Q: Which surface of the target, a bacterial DUF4303 domain-containing protein, does this 63-residue minibinder cover?

Target sequence: MKDELILLVKEIATAAEKSFLSLFENKESYYYCVLITTGEALPPFISAWSREALEVFRKETSDEDADLLKWFYGDSPYFNFGEENFEIVRELFYVRKLDLDDEIEYFKEIDFRIEAMVLAMELLDKKGIFSLNQPRDKVYINVEVVPPDSSNTIRALRLNKKEDISDWLNEVTEDDL

Starting binder sequence: MSEDVKRVVKLFEKAFKELGEEEVFEEALEEVLDYADNPFEAIRILSRYYKVAAGYFRRRRRR

Here is the predicted structure of the unmutated complex.
């Protein structure tokens, strides 16, 4: 049980690290680095935004679109970057039981998988990868569920100092009123 | 469509219903059926429609 968590955390961290490090080779300044999953803990994938990529997006679309979408993983050119690195993670998720007939075990398994994703991001943060291209206090990291809910804010506050993510808190979490 | 895509669609259908935007979900679903080959693309499509719908309501006087 604890050993199962360690294995899952290790494989998620390995996949995410390889993907983010490969992305960071472009030397852009990243302000948004996430694992994306669903409320049923779909095997995760990464997304990210750099200031440079957002500026290109702004020039190709508009100030309004860039301001609206700067925290949105889906329009990023780095959506699902390094997808091939997550194959082992998907295999591990597939063989695990998600018991649709036992509500307690169902939600327990979902919580287990999402916790593994969060612990993986904590390991990467401890290794310093989110400060390679920019100061860590300029980077929002998270595990985001989609469709979004208030758990995203709980994990944001777990993974970042509150004062470092005030812009995200003001611009995104107001949807939870 | 794959089982993962079906699960994604079901989760978003519930979210759009809670938002009161079932008609927007039906538009998003049409695009998913036309273009999404995997759950990641389904998430991208559904999330874009959801972000616009939810953001439109929340950007008004609340900021």

A: The binder lays its first and third helices across a patch made largely of loops. On the target, this includes the stretch from T38 to F45, the aromatic residues F72, Y73 and F79, and the nonpolar run V146, P147 and P148, with acidic E40 and D75 alongside. Every structure and outcome here is a computed prediction, and none rests on a binding measurement.

Q: What does the change L11H do? In the binder's first helix, L11 rests against target T38, E40 and P147.

A: It is predicted to be strongly deleterious. Histidine hydrogen-bonds to target E40 and still meets P147, but leaves T38. The new bond probably cannot repay the loss of leucine's nonpolar fit.

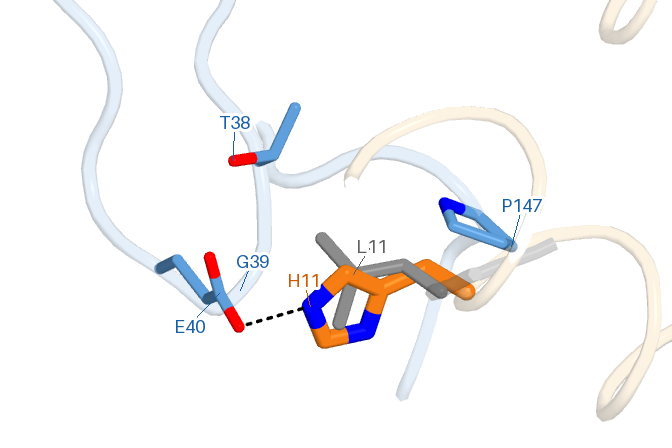
L11H beside target T38, G39, E40 and P147, with the old side chain gray, the new one orange and target residues blue. Throughout, dashed lines are the polar contacts of just the one model drawn; the description keeps to bonds found in a majority of the models.

Q: In the third helix, R44 hydrogen-bonds to the backbone of target G74 and lies against F79. How does R44H fare?

A: It underperforms the starting design in silico. Histidine keeps both interactions, so local contacts explain little, though binder I43 loses touch with target V146. Arginine's charge may suit the nearby target D75.

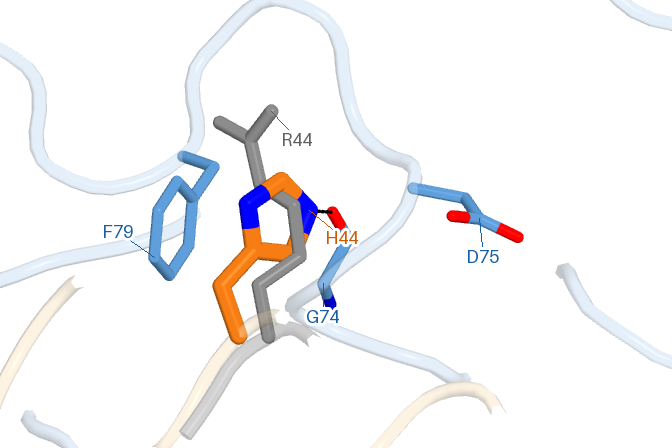
R44H with target G74, D75 and F79.

Q: What about L11Y, at the leucine that meets target T38, E40 and P147?

A: This change is computed to be highly unfavorable. Tyrosine contacts target G39 and P147, leaving T38 and E40, and binder P39 comes off target L42. Like histidine, it may be too rigid and polar for leucine's space.

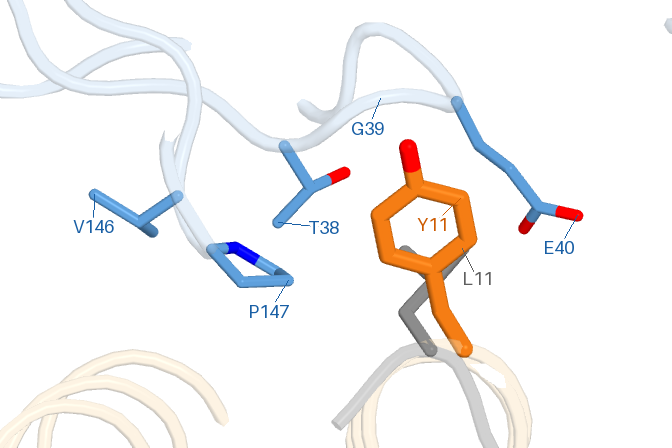
L11Y with target T38, G39, E40, V146 and P147.

Q: Binder S47 sits against target F72 and Y73, hydrogen-bonding to the latter. What happens with S47L?

A: The variant underperforms badly in silico. No reliable bound arrangement emerges, so its contacts cannot be read. Leucine plausibly needs more room than the helix leaves against these aromatic residues.

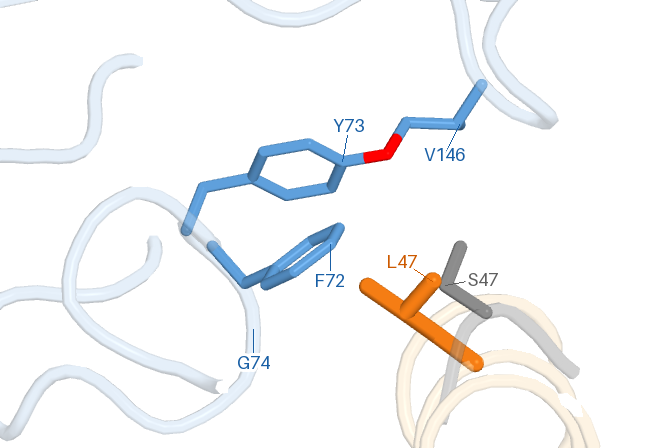
S47L with target F72, Y73, G74 and V146.

Q: And R58Y? This arginine, late in the third helix, only grazes target D175.

A: The change is predicted to be neutral, and the starting design remains the current lead. Tyrosine finds no lasting partner, and there was probably little to lose.

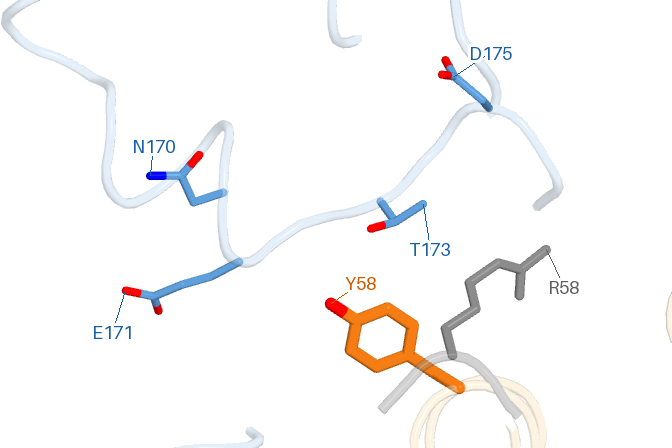
R58Y with target N170, E171, T173 and D175.

Q: Binder Y50 leans on target P148. What is the effect of Y50R?

A: It is computed to be unfavorable. Arginine still reaches target P148, but aromatic rings stack well on proline, and a flexible, charged chain likely covers it less effectively.

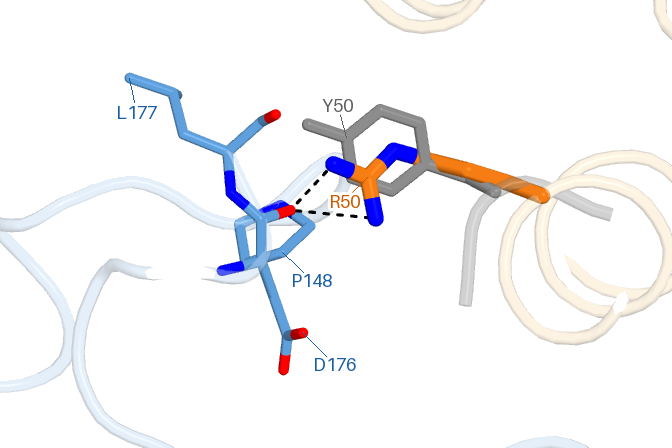
Y50R with target P148, D176 and L177.

Q: What does F12Q do, where the binder's phenylalanine covers target V146 and P147?

A: The predicted effect is severely deleterious. The binder has no dependable placement on the target, perhaps because a polar amide is a poor substitute for a ring on this nonpolar patch.

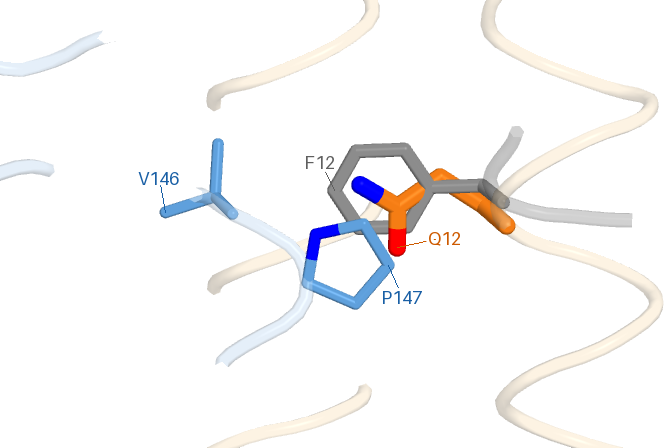
F12Q with target V146 and P147.

Q: E18K reverses the charge of a binder residue with no stable target contact. Does that matter?

A: It is predicted to be neutral and is not kept. Lysine also stays clear of the target, presumably too far away for its charge to count.

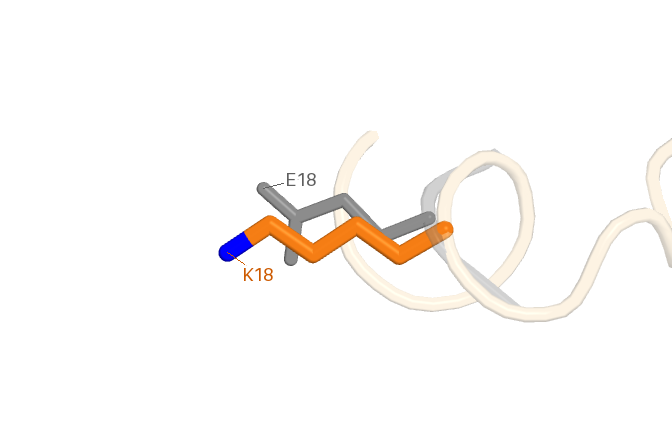
E18K, with no target residue near enough to be drawn.

Q: Early in the third helix, binder F40 contacts target F45. How does F40H compare?

A: It outperforms the starting design in silico and becomes the current lead. Histidine keeps target F45, adds F79 and N80, and hydrogen-bonds to N80. A ring with polar nitrogens seems to suit this boundary between aromatic and polar surface. Farther away, binder R58 now engages target E174.

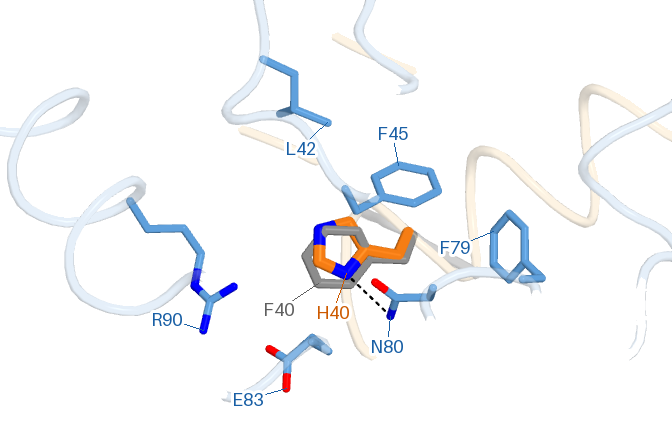
F40H with target L42, F45, F79, N80, E83 and R90.

Q: In the current lead, binder D4 touches target L42 and hydrogen-bonds to Y94. What follows from D4S?

A: The change is computed to be unfavorable. Serine holds neither partner, probably because it is too short, and binder R58 also lets go of target E174.

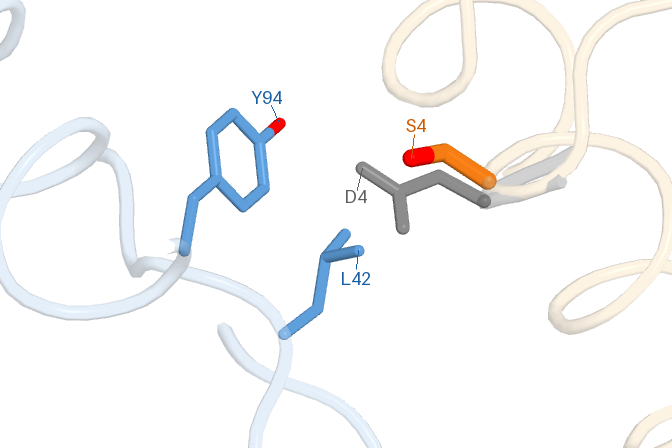
D4S with target L42 and Y94.

Q: How does F12N fare, replacing the ring over target V146 and P147?

A: It underperforms the current lead in silico. Asparagine retains only target P147, and binder I43 moves from target V146 to T38. Reduced cover of V146 is a likely cost.

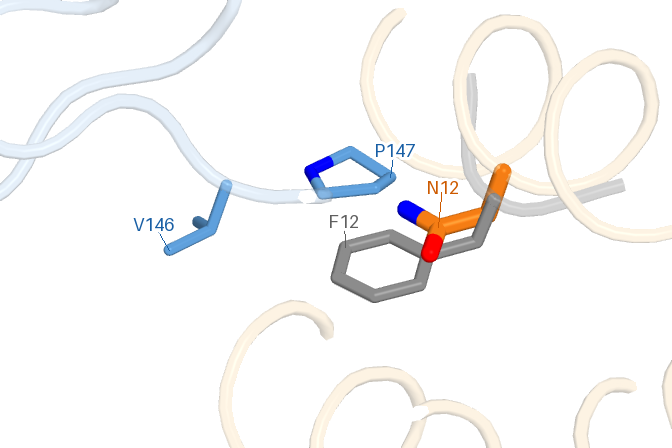
F12N with target V146 and P147.

Q: Binder R7 lies along target E40 and forms a salt bridge with it. What about R7Y?

A: This is predicted to be strongly deleterious. Tyrosine merely brushes target E40, and binder D4 and P39 both lose target L42. The charge pair may help seat this whole end of the interface.

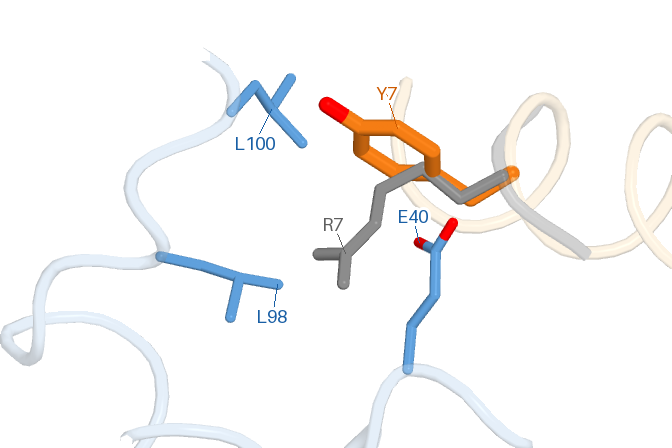
R7Y with target E40, L98 and L100.

Q: F12L puts a different nonpolar side chain at the site facing target V146 and P147. What is the result?

A: It is computed to be very unfavorable. Leucine holds only target P147 and the binder shifts: its L11 leaves target T38 and E40, while its D4 approaches the like-charged E40. Phenylalanine's broad ring seems to matter beyond being hydrophobic, though the contacts do not explain why asparagine costs less than leucine.

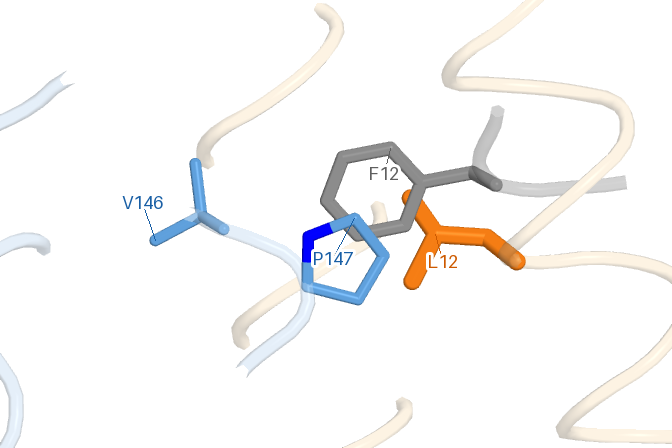
F12L with target V146 and P147.

Q: Binder I43 nestles against target F45 and V146. What does I43W do?

A: The variant falls far short in silico, underperforming the current lead. Tryptophan touches target I36, T37, T38, L42 and F45, with a backbone hydrogen bond to Y73, but misses V146. Binder P39 and K51 lose target L42 and L68, respectively, suggesting that the bulky ring disturbs the surrounding fit.

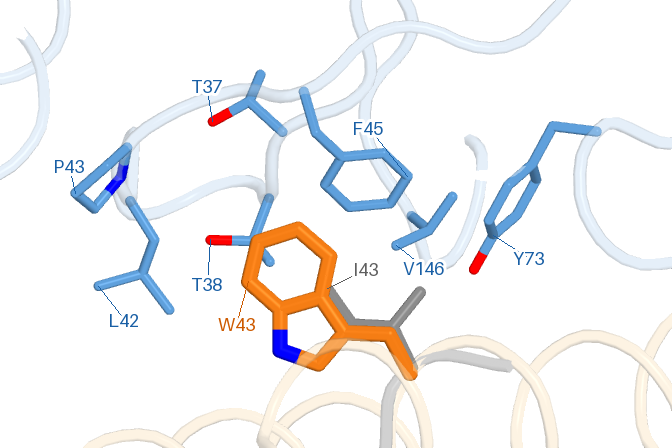
I43W with target T37, T38, L42, P43, F45, Y73 and V146.

Q: In the current lead, binder R58 lies against target E174 and D175, with a hydrogen bond to the E174 backbone and a salt bridge to D175. What happens with R58Q?

A: The prediction is neutral. Glutamine makes no persistent target contact, so those interactions appear dispensable, perhaps because they are exposed to water.

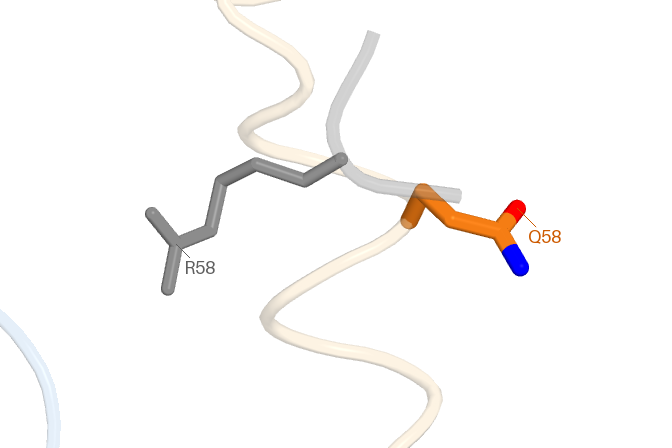
R58Q, with the old binder laid onto the new pose and no target residue close enough to be drawn.

Q: And R58N, at the same arginine beside target E174 and D175?

A: It too is predicted to be neutral, leaving the current lead unchanged. Asparagine touches target D175 and hydrogen-bonds to its backbone. With tyrosine, glutamine and asparagine all tolerated, this position seems to contribute little.

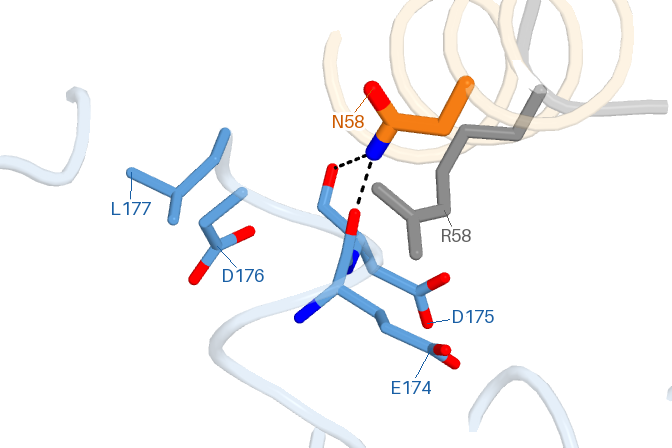
R58N with target E174, D175, D176 and L177.

Q: What about S47G, which removes the side chain that meets target F72 and Y73 and hydrogen-bonds to Y73?

A: It is predicted to be beneficial and joins F40H in the current lead. Glycine scarcely touches either aromatic residue, but binder I43 gains a backbone hydrogen bond to target Y73, and binder R48 takes over target L69 from binder K51. Although glycine usually destabilizes helices, here it may let the helix settle closer, consistent with the result for leucine.

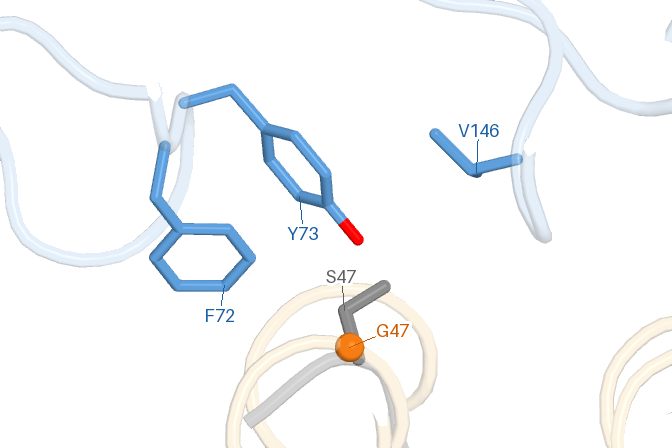
S47G with target F72, Y73 and V146.

Q: Binder F57 rests on target L177. How does F57A fare?

A: It is computed to be neutral and is not carried forward. Alanine keeps no target contact, suggesting that this packing at the target's chain end adds little.

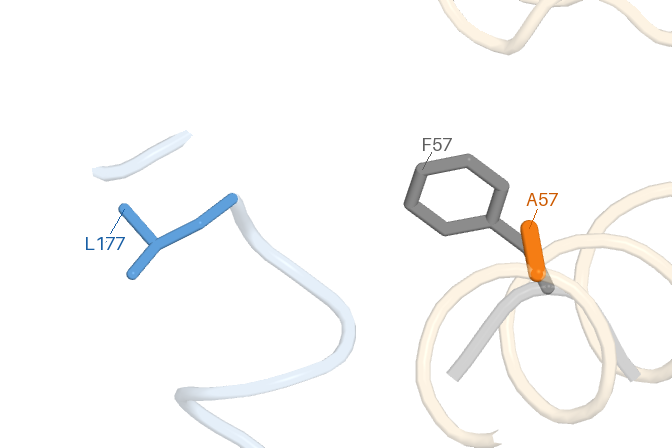
F57A with target L177.

Q: Which design comes out best overall?

A: The one carrying F40H and S47G, which outperforms the start by a wide margin in silico and has a confidently predicted interface.

Final binder sequence: MSEDVKRVVKLFEKAFKELGEEEVFEEALEEVLDYADNPHEAIRILGRYYKVAAGYFRRRRRR

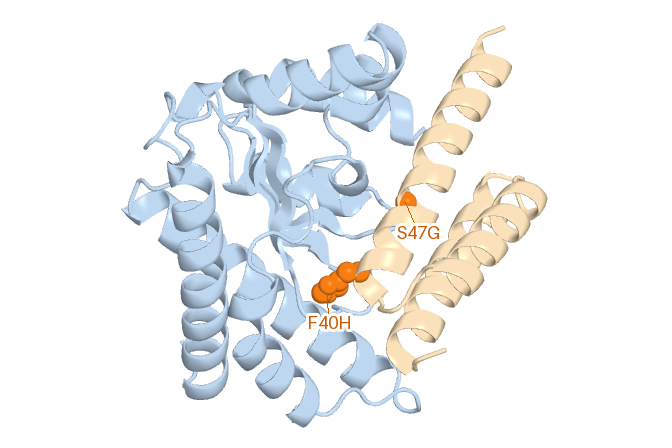
The final complex, with the target pale blue, the binder pale orange and the positions that differ from the start as orange spheres.

Q: What does this target want from a binder?

A: The predictions favor close nonpolar packing around target T38, F45 and V146 to P148, supplied by leucine at binder position 11, phenylalanine at 12, isoleucine at 43 and tyrosine at 50. They favor glycine at 47, opposite target F72 and Y73, and histidine at 40, which can both meet target F45 and hydrogen-bond to N80. Around these, the preferred polar residues are binder D4 for target Y94, R7 for target E40 and R44 for the backbone of target G74.

Binder positions 18, 57 and 58 tolerate the changes tried. The predictions argue against extra bulk at 43 or 47, polar rings at 11, smaller side chains at 4 or 12, and giving up the arginines at 7 and 44 or the ring at 50.